A phenylalanine on one of the target's helices lies against three side chains of the starting antibody, making it a natural landmark in a largely hydrophobic site. The target is an archaeal ArnR1-like winged helix-turn-helix domain-containing protein, possibly just one domain of it, and the binder is an antibody Fv. All structures and outcomes here come from computer prediction, and none has been measured.

Target sequence: MAAGYRTHVSIIADILSTAKQYSYEGYDSGATVTHLIRKANVPYQRLSSIVSTLTQSGLLYENSAKYKISEKGIEFLKAYSEFKEFAESFGLKI

Starting antibody: VH: QVQLVQSGAEVKKPGSSVKVSCKASGGFFYFLAIHWVRQAPGQGLEWMGEIAIFLDKADYNQRFKGRVTITADESTSTAYMELSSLRSEDTAVYYCARIFLLVEIHALDIWGQGTLVTVSS VL: DIVMTQTPLSLSVTPGQPASISCRSSQSLVDSDGGTRLHWYLQKPGQSPQLLIYEVSNRFSGVPDRFSGSGSGTDFTLKISRVEAEDVGVYYCMQSLQKPWTFGQGTKLEIK

The two are predicted to dock like this:
Amino acid sequence: MAAGYRTHVSIIADILSTAKQYSYEGYDSGATVTHLIRKANVPYQRLSSIVSTLTQSGLLYENSAKYKISEKGIEFLKAYSEFKEFAESFGLKI
Amino acid sequence: QVQLVQSGAEVKKPGSSVKVSCKASGGFFYFLAIHWVRQAPGQGLEWMGEIAIFLDKADYNQRFKGRVTITADESTSTAYMELSSLRSEDTAVYYCARIFLLVEIHALDIWGQGTLVTVSS
Amino acid sequence: DIVMTQTPLSLSVTPGQPASISCRSSQSLVDSDGGTRLHWYLQKPGQSPQLLIYEVSNRFSGVPDRFSGSGSGTDFTLKISRVEAEDVGVYYCMQSLQKPWTFGQGTKLEIK
Repeated sequence: MAAGYRTHVSIIADILSTAKQYSYEGYDSGATVTHLIRKANVPYQRLSSIVSTLTQSGLLYENSAKYKISEKGIEFLKAYSEFKEFAESFGLKI
Repeated sequence: QVQLVQSGAEVKKPGSSVKVSCKASGGFFYFLAIHWVRQAPGQGLEWMGEIAIFLDKADYNQRFKGRVTITADESTSTAYMELSSLRSEDTAVYYCARIFLLVEIHALDIWGQGTLVTVSS
Repeated sequence: DIVMTQTPLSLSVTPGQPASISCRSSQSLVDSDGGTRLHWYLQKPGQSPQLLIYEVSNRFSGVPDRFSGSGSGTDFTLKISRVEAEDVGVYYCMQSLQKPWTFGQGTKLEIK
């Protein structure tokens, strides 16, 4: 089934999670745009806009076309996970 | 209970500044965007700007650029709007209102009670 | 800026009769996700605005089912199937597609 009903925040969470996955892999670490597109499952124009916003706000760090999660991005994922646990206690899947 | 509570009415002189507070309750402040909308006496609604809390990023209506500053304090779940260089035409009720970013409503669902700011010469 | 135009600007209705308010935007309000960023608010006398309808046709929590919204693209309608005394106030459409967010001029509804 297509991911037709996702919030903007869930897309942000996917992008940050992907960047986190690639942030622990040594000198060549960091997610490429291709990694982010594949995992986020959104058009390039939408991805590019979101990534720009996250980088400007300090949730992502960009170096040489690679994206790593920042400390602020990790705090976002933690807060998002807490909300998901809260929502699941009411029977909602996020 | 989900609500936004604003600071009280203010009377100001032209050329001065005013700072209005907006305290949110009901949890998940981090995932709110707080918007500011004003209404001059007998007039319609005018969007001034917003702050997305998790981004710590404000956006402004260009009509107010340079005079309006929107900030937030996560520790107190409070947003602020400061309007500088006040003029008599800035006399209005100032509302805060929220977007809950974790749902797809895309609309200002909860509004504060409003703060009357009177600018008299 | 997206201009939002409401008609009529004033409406006087006998209790129990229907009411209809039109809102037209200067450009399409359809967003990249296929949703339409058009909302309706009611401001009762002496009160803050309250959300009635979001995304064209969805009633917000606690809003009576006599309120309905419809439309597409640039033309939108709010309908009240049977007007009650508590429905008095000023109705605004609003777009949240493009900043600055903009409101219609408002439609004042009165009871005859």

Numbering runs sequentially along each chain, without an antibody numbering scheme. The landmark, target Phe83, meets heavy-chain Phe28 from CDR-H1 and Phe100 and Leu102 from CDR-H3. Nearby, target Phe76 meets heavy-chain Tyr30 and Phe31 from CDR-H1 and Phe54 from CDR-H2. The starting design serves as the first running best.

## Trial 1

The heavy-chain swaps are Phe100Ile, Leu101Asp and Val103Thr. Phe100 rests on target Phe83, Leu101 grazes target Val9, and Val103 has no regular partner. The variant is far inferior by the score and is dropped. It cannot be placed reliably on the target, so its contacts are unknown. Added charge and polarity may suit this greasy surface poorly.

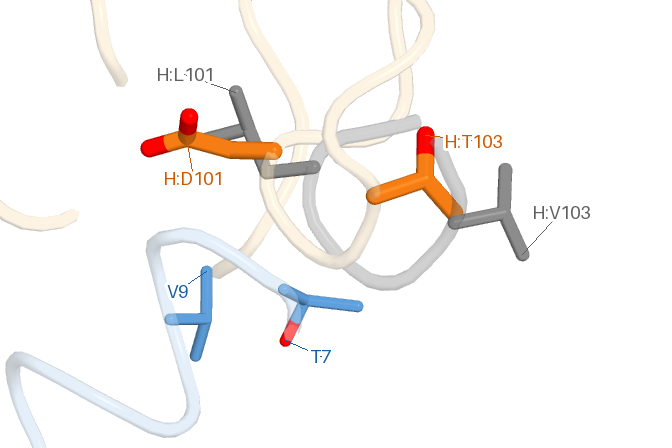
Heavy-chain Val103Thr and Leu101Asp are overlaid on the earlier pose near target Thr7 and Val9, with old side chains gray, new ones orange and target residues blue. Here and below, any dashes link polar atoms that lie close in one sampled model; only those that persist from model to model count as bonds in the text.

## Trial 2

Heavy-chain Phe54Tyr and Leu55Ile accompany Leu101Asp. Phe54 sits among target Ile12, Leu59 and Phe76, while Leu55 lies against target Thr53 and Ser57, with a backbone hydrogen bond to the latter. A much weaker binder is expected, and no dependable pose emerges. A hydroxyl in an oily pocket, branching close to a bonded backbone, or the new charge could each be responsible.

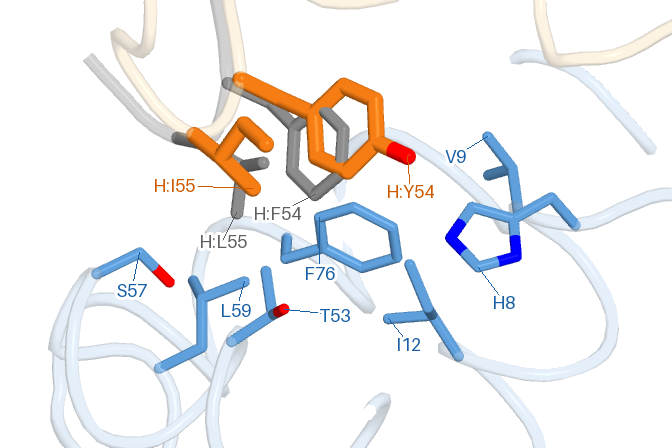
Heavy-chain Phe54Tyr and Leu55Ile appear with target Ile12, Thr53, Ser57, Leu59 and Phe76.

## Trial 3

This trial combines heavy-chain Tyr30Met, Leu55Ser and Glu104Ser. On the target, Tyr30 covers Phe76 and Ala79, Leu55 covers Thr53 and Ser57, and Glu104 touches Tyr5 and Thr7. By the score, the result is far inferior. Its placement is uncertain, but all three side chains shrink, which plausibly costs packing surface.

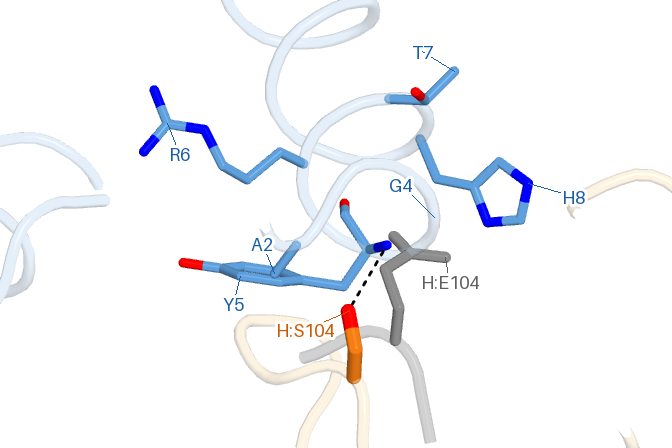
Heavy-chain Glu104Ser is shown beside target Tyr5, Arg6, Thr7 and His8.

## Trial 4

The heavy chain takes Tyr30Phe, Phe31Leu and Leu101Met. Of the old residues, Phe31 reaches most widely, touching target Val9, Phe76, Ala79 and Tyr80. The variant is expected to bind much more weakly and has no trustworthy pose. Leucine may be unable to span the surface that the ring covers, although the other swaps could contribute.

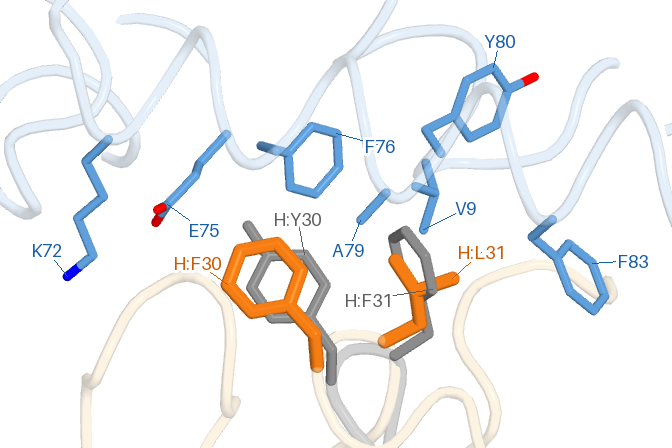
Heavy-chain Tyr30Phe and Phe31Leu are drawn with target Val9, Phe76, Ala79 and Tyr80.

## Trial 5

Heavy-chain Tyr30Ala and Phe54Leu replace two rings that touch target Phe76, and Leu101Arg changes a residue that skims target Val9. The combination is far inferior by the score. No clear pose is available, but stripping aromatic surface from around Phe76 is a likely cost, and arginine may add another.

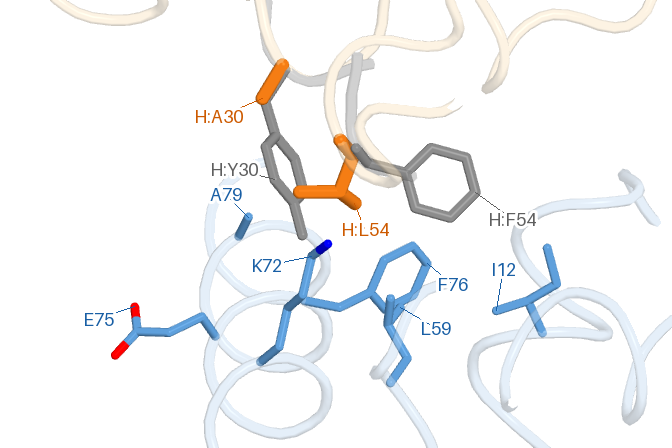
Heavy-chain Phe54Leu and Tyr30Ala are overlaid on the earlier pose near target Ile12, Leu59, Phe76 and Ala79.

## Trial 6

Heavy-chain Tyr30Glu and Phe100Tyr alter the partners of target Phe76 and Phe83, respectively. The prediction is for a much weaker binder, with its position unresolved. Both swaps bring polar groups toward hydrophobic residues, where shedding water may cost more than it returns.

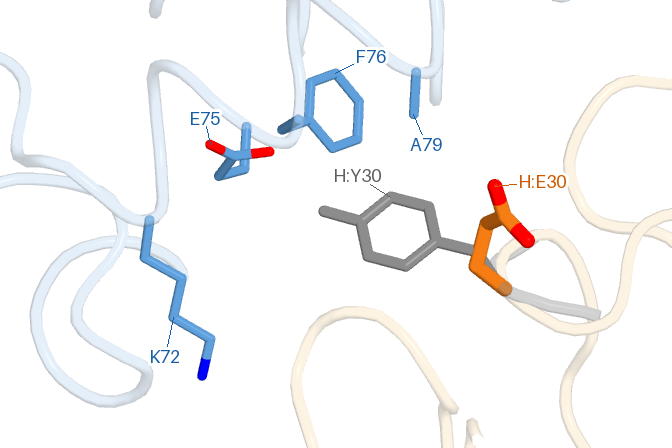
Heavy-chain Tyr30Glu is overlaid on the earlier pose beside target Lys72, Glu75, Phe76 and Ala79.

## Trial 7

Next come heavy-chain Val103Thr and Glu104Thr. Only Glu104 has steady contacts, with target Tyr5 and Thr7. The pair proves far inferior by the score and cannot be positioned with confidence. The old contacts do little to explain so large a drop.

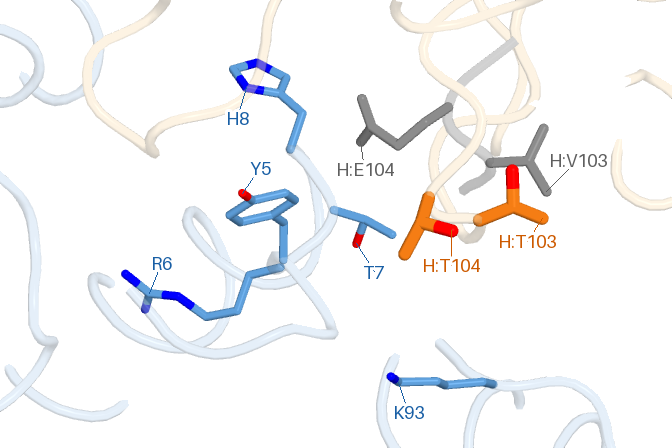
Heavy-chain Glu104Thr and Val103Thr appear with target Tyr5, Arg6, Thr7, His8 and Lys93.

## Trial 8

Heavy-chain Phe28Tyr is paired with Phe31Leu. Phe28 leans on target Phe83 and Phe86, and Phe31 on the patch around target Tyr80. Expected binding is much weaker, and the pose is unreliable. Both variants carrying Phe31Leu fare badly, which suggests that this ring matters, though neither isolates it.

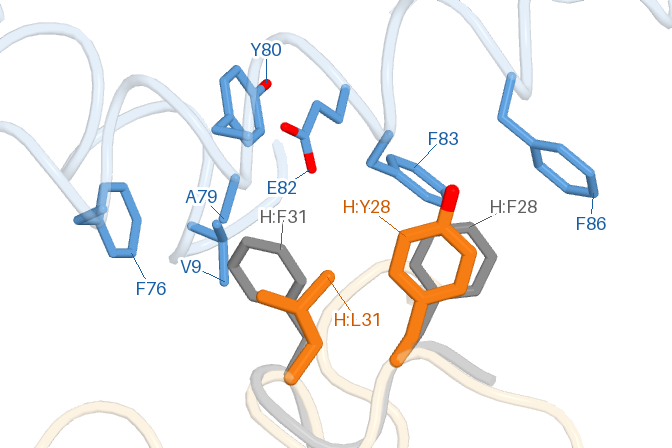
Heavy-chain Phe31Leu and Phe28Tyr are overlaid on the earlier pose near target Phe76, Tyr80, Phe83 and Phe86.

## Trial 9

A single swap, heavy-chain Phe54Ile, changes the residue nestled among target Ile12, Leu59 and Phe76. It is far inferior by the score, so the starting design is still the running best. The new contacts are uncertain, but here the loss belongs to one position. Isoleucine is also hydrophobic, so the pocket probably needs the reach and flat shape of phenylalanine.

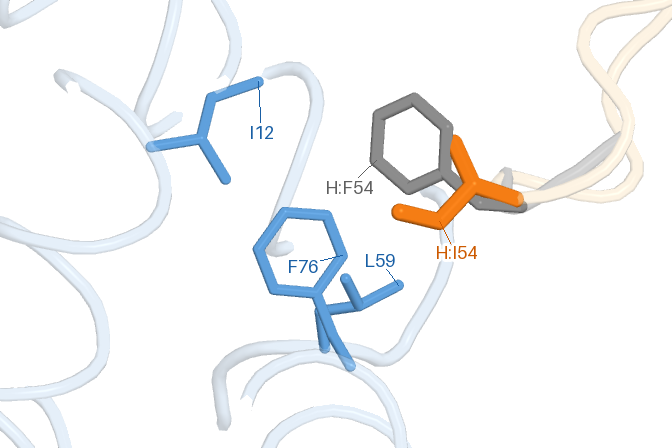
Heavy-chain Phe54Ile is overlaid on the earlier pose among target Ile12, Leu59 and Phe76.

## Trial 10

Light-chain Ser32Glu in CDR-L1 and Lys99Leu in CDR-L3 change residues with no consistent target contact. The variant is expected to be a stronger binder and becomes the running best, carrying both swaps forward.

Glu32 lies against target Arg46 and forms a salt bridge with it, while Leu99 finds no steady partner. The pose also shifts. Heavy-chain Leu55, Leu101 and His106 gain contact with target Tyr5, Arg6 and Thr7, respectively, and heavy-chain Glu104 loses its packing against target Tyr5 and Thr7. The charge pair may help, but its effect cannot be separated from the second swap or the shift.

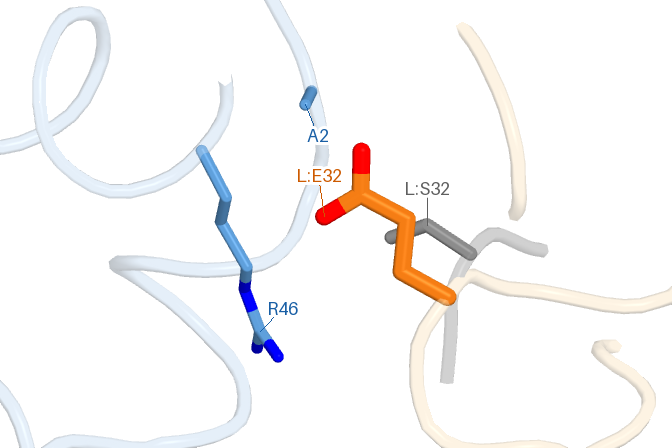
Light-chain Ser32Glu is shown with target Ala2 and Arg46.

## Trial 11

Heavy-chain Leu102Pro replaces a side chain that touches target Val9, Tyr80 and Phe83. The result is superior by the score, and the swap joins the running best.

Pro102 retains only the Phe83 contact, and heavy-chain Phe31 now reaches that ring too. Heavy-chain Leu101 and His106 give up their packing against target Arg6 and Thr7. Proline restricts the backbone, so it may hold CDR-H3 in a useful shape, and its compactness may leave room for Phe31. A residue can touch less of the target and still improve the prediction.

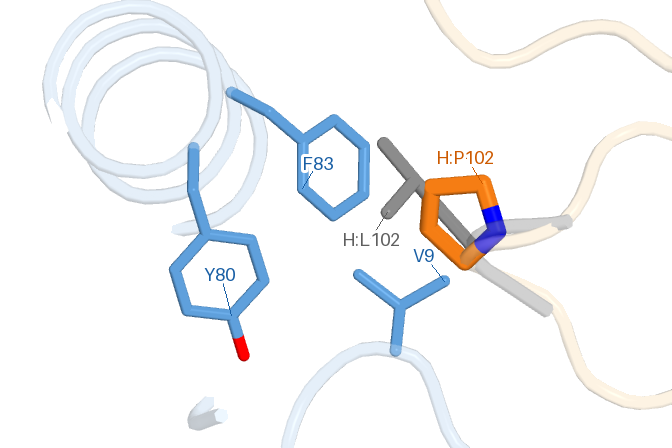
Heavy-chain Leu102Pro is drawn beside target Val9, Tyr80 and Phe83.

## Trial 12

The swaps are heavy-chain Tyr30Arg and Glu104Phe. Tyr30 lies on target Phe76 and Ala79, while Glu104 now only brushes target Thr7 and His8. This variant is far inferior by the score and is set aside.

Arg30 keeps the Ala79 contact and hydrogen-bonds to the backbone of target Glu75, but no longer covers Phe76. Phe104 makes no lasting contact. Heavy-chain Phe31 also loses target Phe83, and light-chain Glu32 loses its salt bridge. The new hydrogen bond seems a poor trade for aromatic packing, though either swap may be at fault.

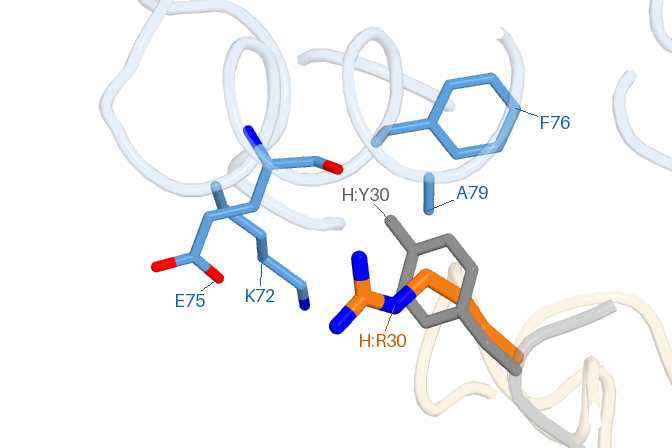
Heavy-chain Tyr30Arg appears with target Lys72, Glu75, Phe76 and Ala79.

## Trial 13

Heavy-chain Ala52Val, Phe100Leu and Glu104Asp arrive together. Ala52 has no regular partner, Phe100 rests on target Phe83, and Glu104 skims target Thr7 and His8. A stronger binder is expected, and all three swaps pass into the running best.

Leu100 keeps the Phe83 contact, and heavy-chain Val103 joins it there. Val52 has no steady contact, and Asp104 just grazes target Arg6. The smaller leucine may let the loop close around Phe83, although no swap can take sole credit. The salt bridge from light-chain Glu32 to target Arg46 disappears, so it seems dispensable here.

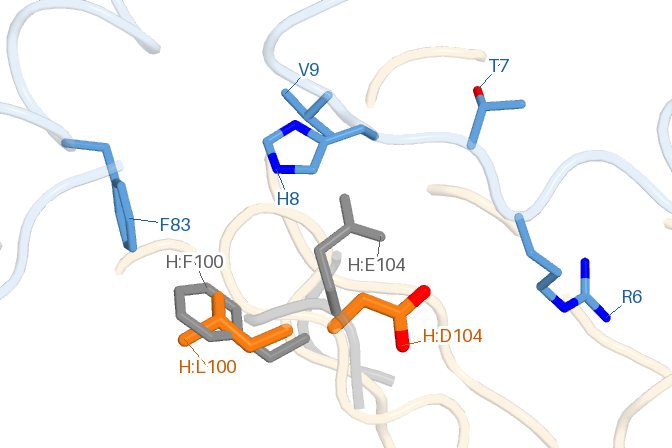
Heavy-chain Glu104Asp and Phe100Leu are shown with target Arg6, Thr7, His8, Val9 and Phe83.

## Trial 14

This trial makes heavy-chain Phe54Leu, Leu55Tyr and Leu101Phe. On the target, Phe54 fills the pocket by Ile12, Leu55 touches Tyr5, Thr53 and Ser57, and Leu101 brushes Val9. By the score it is far inferior to the running best, with no reliable pose. Losing the ring at position 54 could suffice, and rings added elsewhere evidently do not compensate.

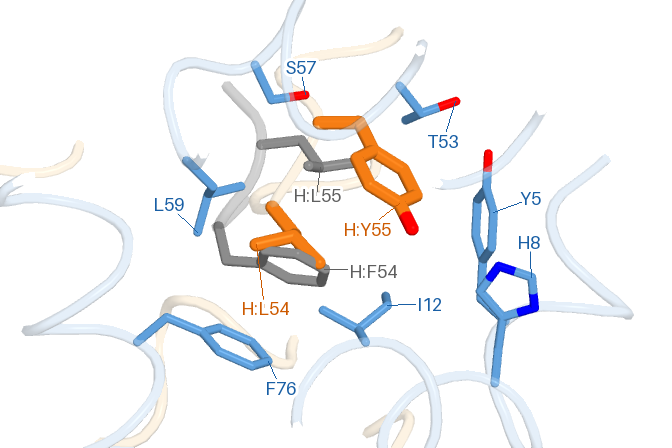
Heavy-chain Leu55Tyr and Phe54Leu are drawn with target Tyr5, Ile12, Thr53, Ser57, Leu59 and Phe76.

## Trial 15

Heavy-chain Phe54Met and Pro102Met replace partners of target Phe76 and Phe83, respectively. The variant is expected to be a much weaker binder, and its placement is unclear. Flexible methionine probably supplies neither the flat face of phenylalanine nor the backbone restraint of proline.

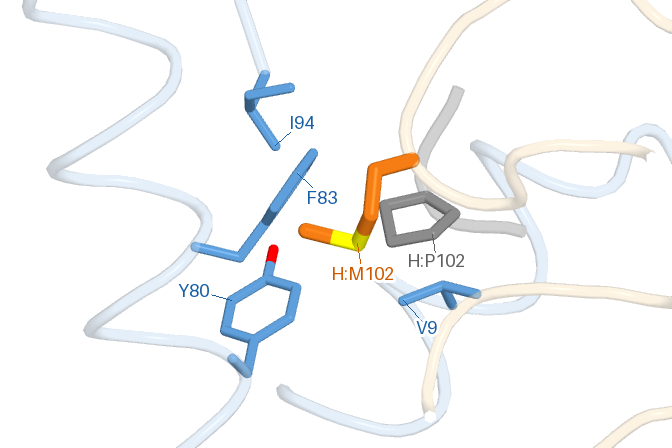
Heavy-chain Pro102Met appears beside target Val9, Tyr80, Phe83 and Ile94.

## Trial 16

The heavy chain takes Phe28Arg, Pro102Asn and Asp104Tyr. Phe28 and Pro102 both touch target Phe83, Phe28 also meets target Phe86, and Asp104 grazes target Arg6. The outcome is far inferior by the score, leaving no dependable pose. Charged and polar side chains likely make poor neighbours for these target rings.

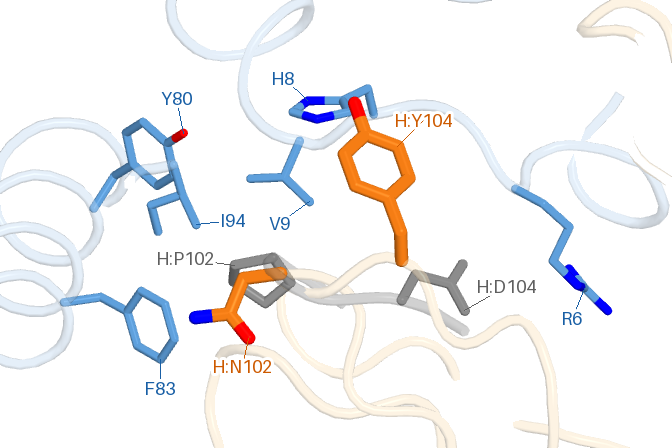
Heavy-chain Pro102Asn and Asp104Tyr are overlaid on the earlier pose near target Arg6, His8, Tyr80 and Phe83.

## Trial 17

Light-chain Leu99Ile changes a residue in glancing contact with target Ala2 and Arg6. Predicted binding is about the same, and the running best keeps its leucine. Ile99 has no steady contact, while heavy-chain Phe54 gains one with target Val9. This peripheral position seems indifferent to which isomer it holds.

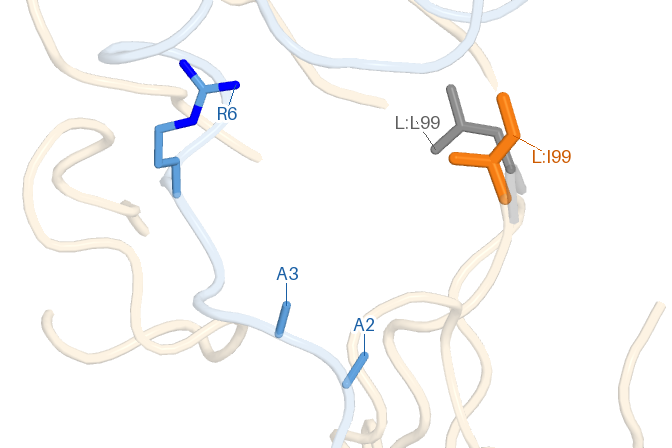
Light-chain Leu99Ile is shown with target Ala2, Ala3 and Arg6.

## The resulting design

The overall best comes from trial 13 and is expected to be a much stronger binder than the start. It carries heavy-chain Ala52Val, Phe100Leu, Leu102Pro and Glu104Asp, with light-chain Ser32Glu and Lys99Leu.

Final antibody: VH: QVQLVQSGAEVKKPGSSVKVSCKASGGFFYFLAIHWVRQAPGQGLEWMGEIVIFLDKADYNQRFKGRVTITADESTSTAYMELSSLRSEDTAVYYCARILLPVDIHALDIWGQGTLVTVSS VL: DIVMTQTPLSLSVTPGQPASISCRSSQSLVDEDGGTRLHWYLQKPGQSPQLLIYEVSNRFSGVPDRFSGSGSGTDFTLKISRVEAEDVGVYYCMQSLQLPWTFGQGTKLEIK

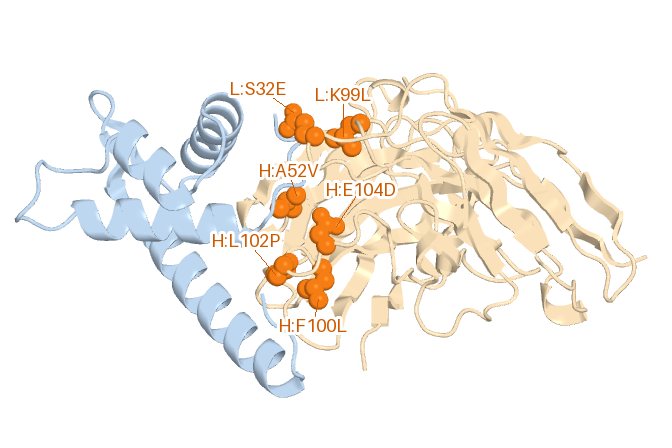
The whole final complex has the target in pale blue and the binder in pale orange, with side chains that differ from the start as orange spheres.

## What this target wants

The predictions favor aromatic rings around target Phe76. Heavy-chain Phe54 has the clearest support, while the case for heavy-chain Tyr30 and Phe31 rests on combined swaps. In the final model, Tyr30 also hydrogen-bonds to the backbone of Phe76, and heavy-chain Leu55 keeps its backbone bond to target Ser57.

Around target Phe83, they favor a close hydrophobic fit: heavy-chain Phe28 and Phe31, together with compact Leu100, Pro102 and Val103. Charge has a place at target Arg6, which forms a salt bridge with heavy-chain Glu50 and rests against light-chain Trp101.

The predictions argue against trading the rings at heavy-chain positions 30, 31 and 54 for smaller or more flexible side chains, and against bringing polar groups into either hydrophobic patch. They favor keeping those rings while adjusting the shape of CDR-H3 and the light-chain rim.